Target, a bacterial DUF2442 domain-containing protein: MYLAVKEVKPLRDYQLELTFENGEKRIFDMKPYLDKGIYKELKDENKFKTVRISFDSIEWCNQADIDPEFLYKKSVECVLQ

Starting nanobody (VHH): DVQLVESGGGLVQPGGSLRLSCAASGFTFSDKYMSWFRQAPGKEREFIGAISVIFDYTYYADSEKGRFTISRDNSKNTLYLQMNSLRPEDTAVYYCAAASRWRVYTEEDLDYWGQGTLVTVSS

Predicted structure:
């Protein structure tokens, strides 16, 4: 079972702010994945910024995507300042 | 042409182990989500588990957690299913499948299917 991603916002340093369907906001760091396959193209910040919601998760313009369970498990809770 | 060919099925005693292989051709293997399904006689095909594109992150149906392990070898274009502690209810035809998108939990979301390999768990 997975939580759907409802919003995504690209941040600096290849990070993503994700809002899940349960209302949680979490930070996902893309840097560990930028050396793999199709995700290498996302080192280009213009491509990284194309991220959008797609099929309850996220997708970039080059059709790279990530499953929502992976996003949730590997993200960290947003800490209010 | 896309082909997925499962192998490694056979007769095994309860408590035994088998490793299934799925050889893939006709597409860029490392760019696909891959999954295993099975169909027991008289039953609908059911999801077993999947492996993600990104880091070979694996996820499994809750009923199979802890007994089965999915892996792949991109250099050989081969997906694996290691099955341990097999039980008679694991008797089924096992299928591998592939998709370009993360939605691999239901058969309607898979783009390509293998022909299946039979696993029989019996004394």
């Amino acid at each position: 079972m997975y939580l759907a991603v409802k919003e995504v916002k690209p941040l600096r340093d290849y990070q993503l702010e994700l809002t899940f369907e349960n209302g949680e906001k979490r930070i996902f760091d893309m840097k560990p994945y930028l050396d793999k396959g199709i995700y290498k193209e996302l080192k280009d910040e213009n491509k990284f910024k194309t991220v959008r919601i797609s099929f309850d998760s996220i997708e970039w313009c080059n059709q790279a995507d990530i499953d929502p369970e992976f996003l949730y498990k590997k993200s960290v809770e947003c800490v209010l300042q | 042409d896309v082909q997925l060919v499962e192998s490694g099925g056979g007769l095994v005693q309860p408590g035994g182990s088998l490793r299934l292989s799925c050889a893939a051709s006709g597409f860029t293997f490392s760019d696909k989500y891959m999954s295993w399904f099975r169909q027991a006689p008289g039953k609908e095909r059911e999801f077993i588990g999947a492996i993600s594109v990104i880091f070979d992150y694996t996820y499994y149906a809750d009923s199979e957690k802890g007994r089965f392990t999915i892996s792949r070898d991109n250099s050989k274009n081969t997906l694996y299913l290691q099955m341990n502690s097999l039980r008679p209810e694991d008797t089924a035809v096992y299928y591998c499948a592939a998709a370009s998108r993360w939605r691999v939990y239901t058969e309607e979301d898979l783009d390509y299917w293998g022909q299946g390999t039979l696993v029989t768990v019996s004394s």

Numbering is sequential along each chain, not by an antibody scheme. The nanobody's CDR2 lies against target Tyr33, Tyr39, Ile66 and Phe70, while CDR1 reaches target Asp65 and CDR3 meets a surface including target Tyr2, Phe55 and Glu59. Structures and outcomes are computed rather than measured, with each effect resting on how a prediction model scores the interface.

## Mutant 1: Y33K and R103M

Binder Tyr33 packs against and hydrogen-bonds to target Asp65, and binder Arg103 rests on target Phe55. With Y33K and R103M together, the mutant ranks worse than the start and is dropped. It cannot be placed reliably on the target, and neither substitution can be blamed individually.

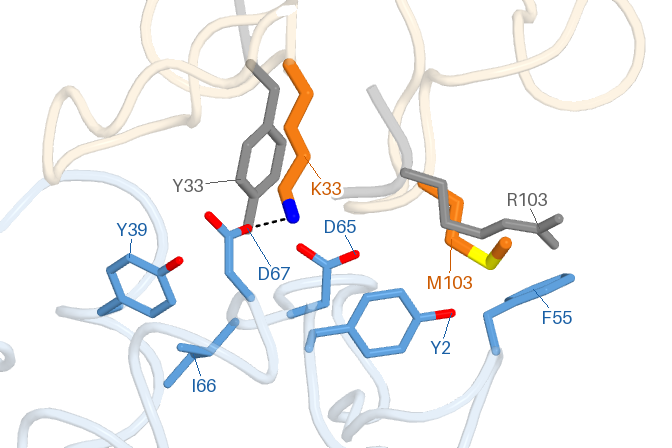
Y33K and R103M near target Phe55 and Asp65, with old side chains gray, new ones orange and target residues blue. Each close-up shows one of several predicted models, with close polar atoms joined by dashes; the text counts only contacts that most of the models share.

## Mutant 2: I54G

I54G removes a CDR2 side chain that contacts target Tyr33, Tyr39, Ile66 and Phe70. Predicted binding is essentially unchanged, and the start is retained. Gly54 only grazes target Lys36, but binder Phe55 gains contact with target Tyr39, which may compensate.

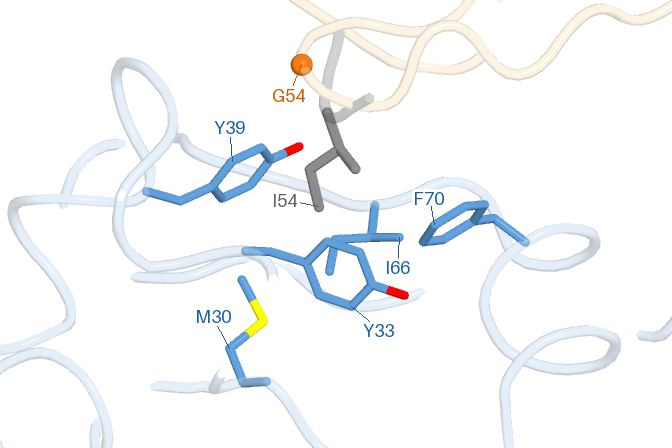
I54G beside target Tyr33, Tyr39, Ile66 and Phe70.

## Mutant 3: D31E

D31E lengthens a CDR1 side chain that just brushes target Ile38. The mutant ranks about level and is not kept. Glu31 has no stable partner, suggesting a peripheral position. Binder Tyr59 gains contact with target Asp67, while binder Phe55 leaves target Lys36.

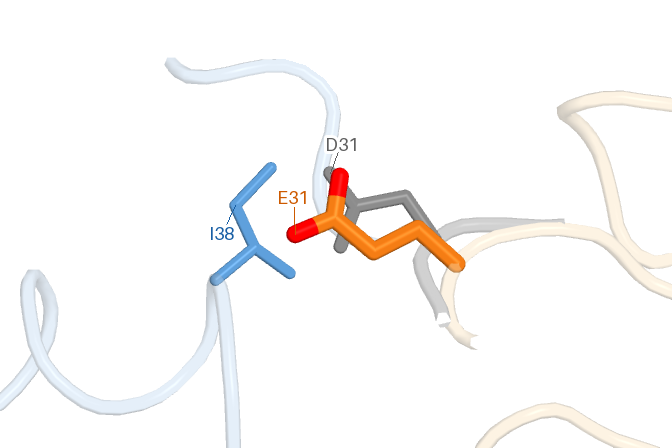
D31E near target Ile38.

## Mutant 4: Y59K and R101M

Y59K replaces a CDR2 residue at the fringe of target Asp67 and Glu69. R101M replaces a CDR3 arginine that contacts target Phe55 and forms a salt bridge with target Glu59. The pair comes out behind in the prediction and is discarded. No dependable pose emerges; losing the salt bridge is a plausible cause, though not an isolated one.

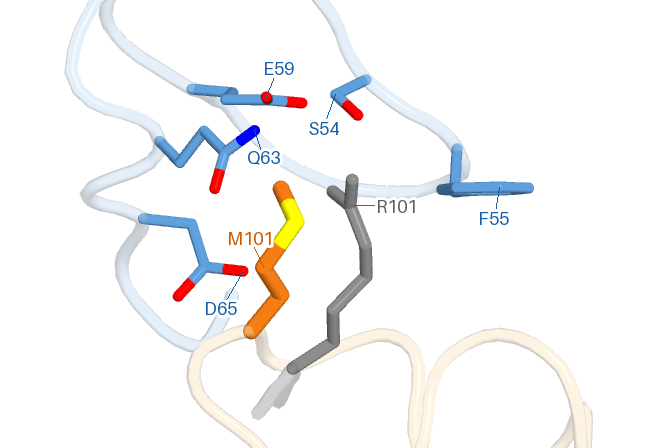
R101M near target Phe55 and Glu59.

## Mutant 5: R103Y

R103Y puts an aromatic ring where the binder's arginine lies on target Phe55. This mutant is inferior by the score, so Arg103 stays. Although two rings could in principle stack, the pose is too uncertain to explain the result.

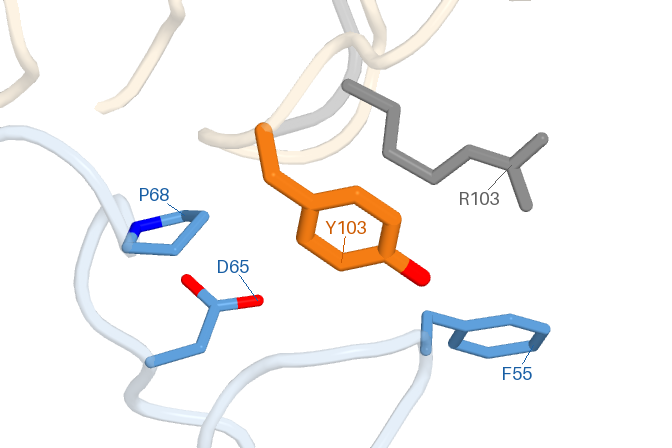
R103Y with target Phe55, Asp65 and Pro68.

## Mutant 6: Y57R

Y57R replaces a CDR2 tyrosine that leans on target Phe70 and Lys73 and hydrogen-bonds to the lysine. Predicted binding is reduced, and Tyr57 is retained. The new contacts are unresolved, but arginine may fit this surface less well than a ring and could repel target Lys73.

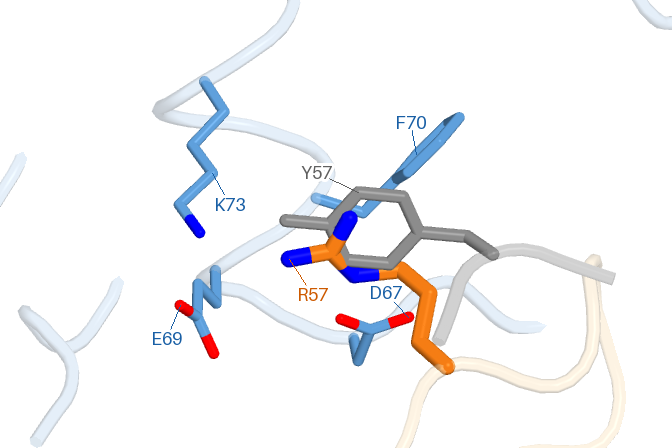
Y57R beside target Glu69, Phe70 and Lys73.

## Mutant 7: R103Q

R103Q swaps the arginine on target Phe55 for a shorter, neutral amide. The modelled interaction gets weaker, leaving the start as the best design so far. Again there is no reliable pose. Together with R103Y, this suggests that arginine's reach or positive charge matters here.

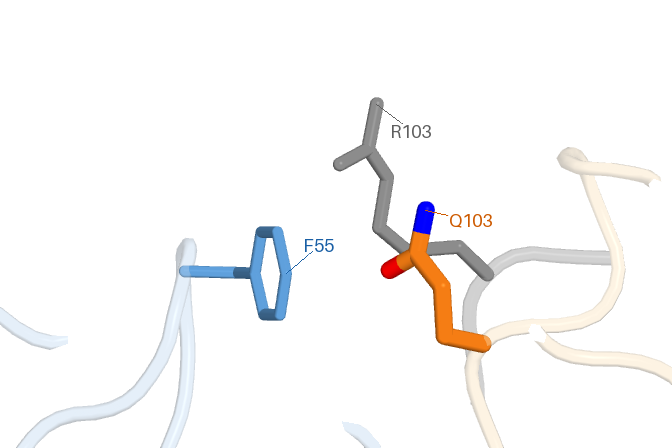
R103Q next to target Phe55.

## Mutant 8: V53R

V53R introduces a long, positive side chain in CDR2, where valine touches target Tyr39. The mutant ranks better and becomes the best design so far. Arg53 forms a salt bridge with target Asp65, the likely source of the gain. Binder Ile54 trades target Tyr33, Ile66 and Phe70 for Lys36, while binder Phe55 and Tyr105 add target Tyr39 and Met1, respectively.

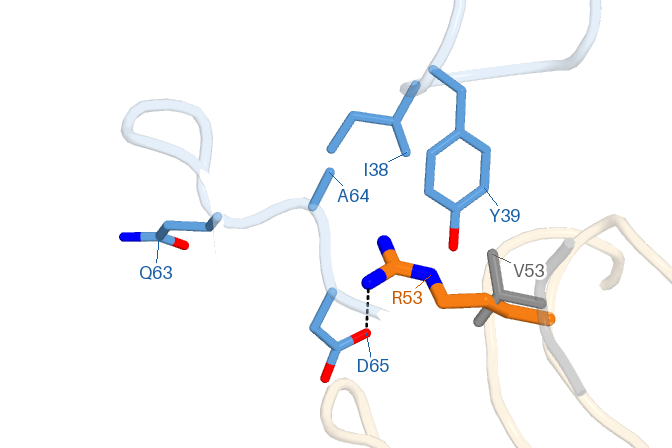
V53R with target Tyr39, Gln63 and Asp65.

## Mutant 9: R53E

R53E reverses the charge of the residue paired with target Asp65. Predicted binding is reduced relative to the V53R design, which is kept. Glu53 makes no lasting contact, consistent with repulsion between two acids. Packing is also lost between binder Tyr33 and target Asp65, binder Phe55 and target Lys36, and binder Arg101 and target Phe55.

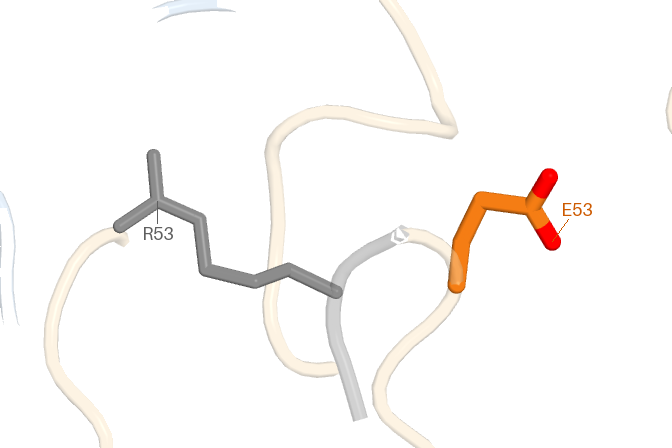
R53E, with the old binder laid onto the new pose and no target residue close enough to draw.

## Mutant 10: Y105V

Y105V shrinks a CDR3 residue that lies against target Met1 and Tyr2. The mutant falls behind in the prediction and is set aside. Valine has no steady partner, probably because it is too short, and binder Trp102 loses contact with target Ser57.

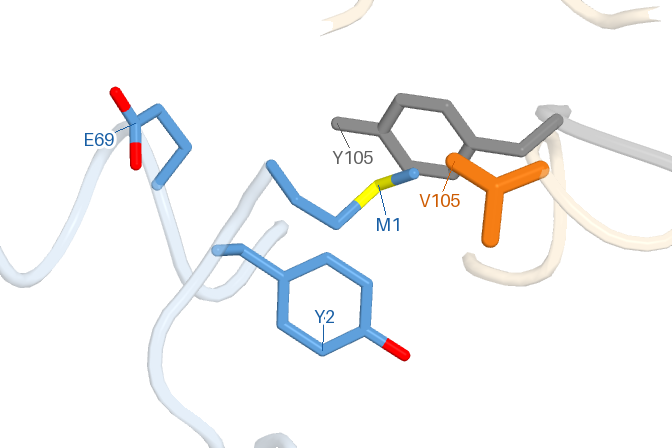
Y105V near target Met1, Tyr2 and Glu69.

## Mutant 11: D31N

D31N neutralizes binder Asp31, which has no consistent target contact in the V53R design. The modelled interaction stays about the same, and the substitution is not carried forward. Asn31 merely skims target Ile38, again suggesting that this position contributes little.

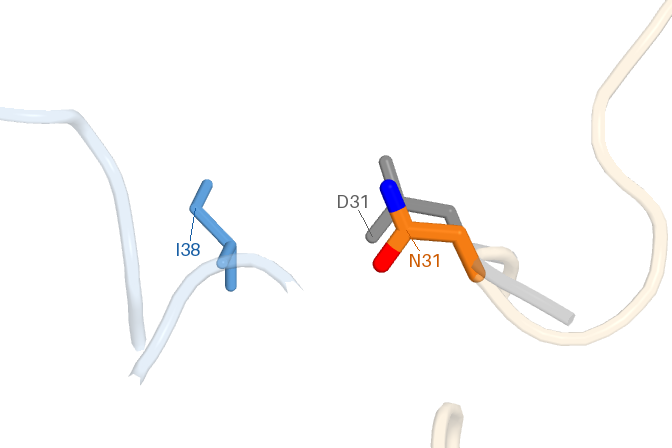
D31N near target Ile38.

## Mutant 12: R101Y and W102Q

R101Y removes the arginine that meets target Phe55 and Glu59. W102Q removes a tryptophan nestled among target Tyr2, Phe55, Asp56, Ser57, Asp65, Asp67 and Pro68, with hydrogen bonds to target Phe55 and Asp65. The mutant ranks far worse and is dropped. Its placement is uncertain. Loss of the broad indole surface probably contributes, but cannot be separated from loss of the salt bridge to target Glu59.

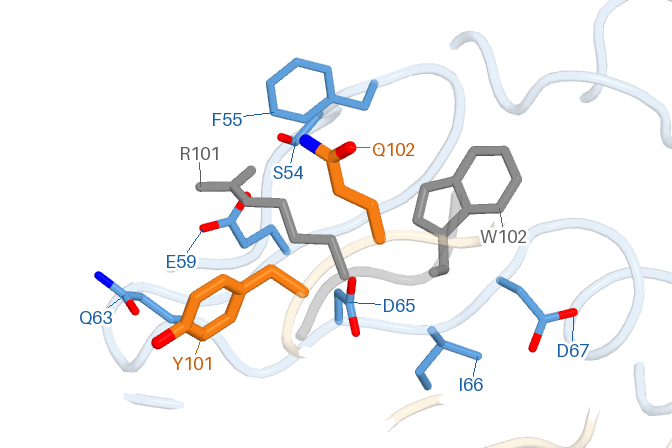
W102Q and R101Y laid onto the earlier design's pose, near target Phe55, Glu59 and Asp65.

## Mutant 13: F55L

F55L replaces the CDR2 ring that contacts target Tyr33, Lys36, Tyr39, Ile66 and Phe70. Predicted binding is improved, and F55L joins V53R. Leucine keeps the three aromatic partners, binder Arg53 gains a hydrogen bond to the backbone of target Gln63, and binder Ile54 reaches target Gly37. The smaller hydrophobic side chain may let the loop settle more favorably.

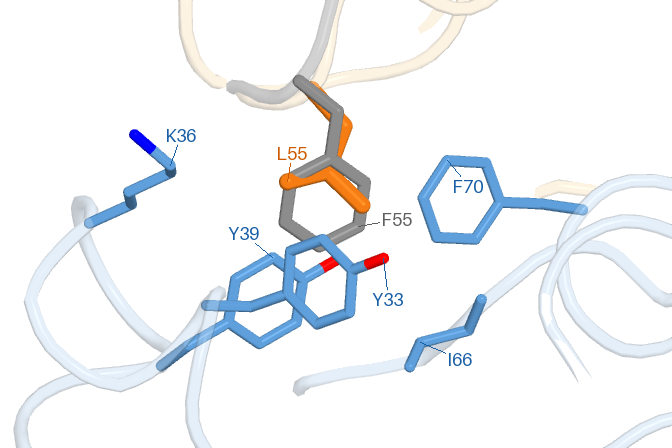
F55L among target Tyr33, Tyr39 and Phe70.

## Mutant 14: I54Y and Y105R

I54Y alters the residue against target Lys36, Gly37 and Tyr39, and Y105R the one against target Met1 and Tyr2. The pair is superior by the score, and both are carried forward. Tyr54 lies along target Gly37, Ile38 and Tyr39, while Arg105 keeps target Tyr2 and forms salt bridges with target Asp67 and Glu69. Binder Trp102 adds packing on target Asp65 and Ile66 but loses its hydrogen bond to target Phe55. Charge pairing plausibly helps, though either substitution could account for the gain.

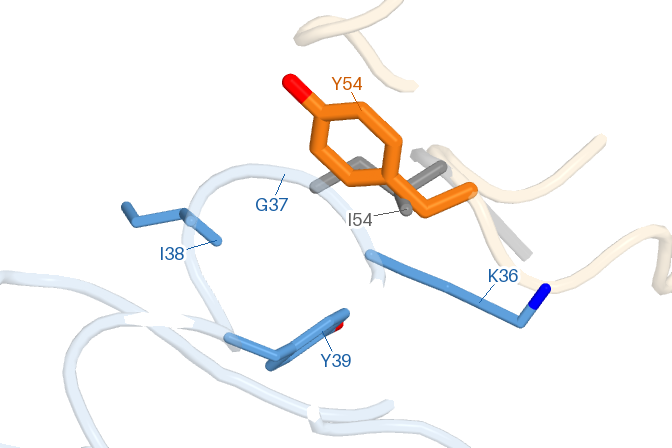
I54Y beside target Gly37, Ile38 and Tyr39.

## Mutant 15: Y33W and R105N

Y33W enlarges the binder ring at target Asp65, and R105N replaces the arginine engaging target Tyr2, Asp67 and Glu69. The modelled interaction gets weaker, so neither is kept. Trp33 still hydrogen-bonds to target Asp65 and extends to target Ile66 and Asp67, whereas Asn105 has no stable partner. The lost salt bridges may outweigh the added contacts, including a new bridge between binder Arg103 and target Asp56, but tryptophan's own effect is unknown.

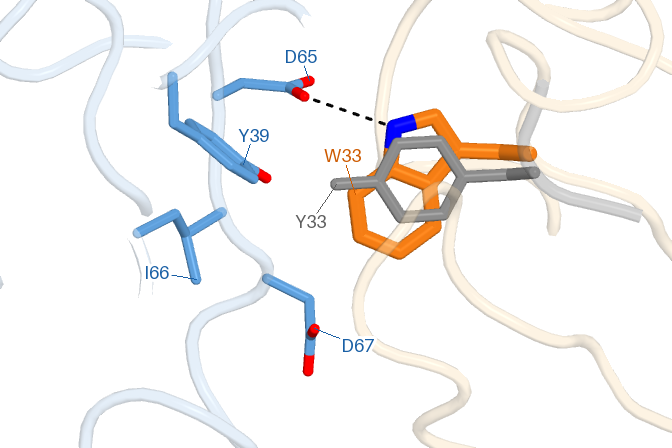
Y33W with target Asp65, Ile66 and Asp67.

## Mutant 16: Y57L

Y57L replaces a tyrosine that now rests on target Glu69, Phe70 and Lys73 and hydrogen-bonds to the glutamate. The mutant comes out far behind in the prediction and is discarded. Leucine touches the same residues but cannot make the hydrogen bond. Binder Arg53 also loses its bond to target Gln63, and binder Tyr33 its packing on target Asp65. Hydrophobic contact alone appears insufficient at position 57.

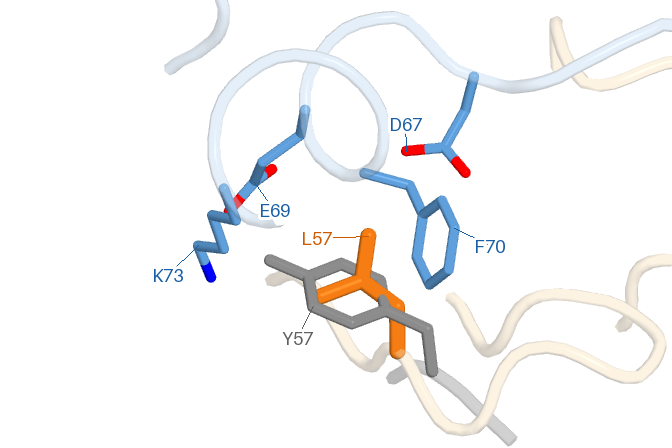
Y57L beside target Glu69, Phe70 and Lys73.

## Final design and target preferences

The best design overall carries V53R, I54Y, F55L and Y105R. It ranks far better than the start, and its interface is predicted with confidence.

Final sequence: DVQLVESGGGLVQPGGSLRLSCAASGFTFSDKYMSWFRQAPGKEREFIGAISRYLDYTYYADSEKGRFTISRDNSKNTLYLQMNSLRPEDTAVYYCAAASRWRVRTEEDLDYWGQGTLVTVSS

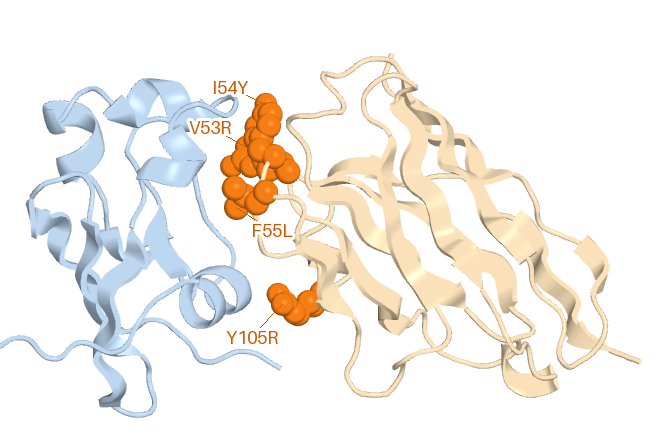
The final complex, with the target pale blue, the binder pale orange and side chains that differ from the start as orange spheres.

The predictions favor long, positive side chains facing the target's acids: binder Arg53 at Asp65, Arg101 at Glu59, and Arg105 at Asp67 and Glu69. Of these, only Arg53 is supported by single substitutions to and from arginine. Binder position 103, against target Phe55, also prefers arginine to tyrosine or glutamine.

Around these charges, the modelled interface uses leucine at binder position 55 for the target's aromatic patch, hydrogen-bonding tyrosines at 33 and 57, and a broadly packed tryptophan at 102. Binder position 31 tolerates conservative changes, and position 54 accepts even glycine in the starting design.

The predictions disfavor an acid at binder position 53, a short side chain such as valine at 105, and leucine or arginine at 57. They also weigh heavily against replacing Arg101 and Trp102 together.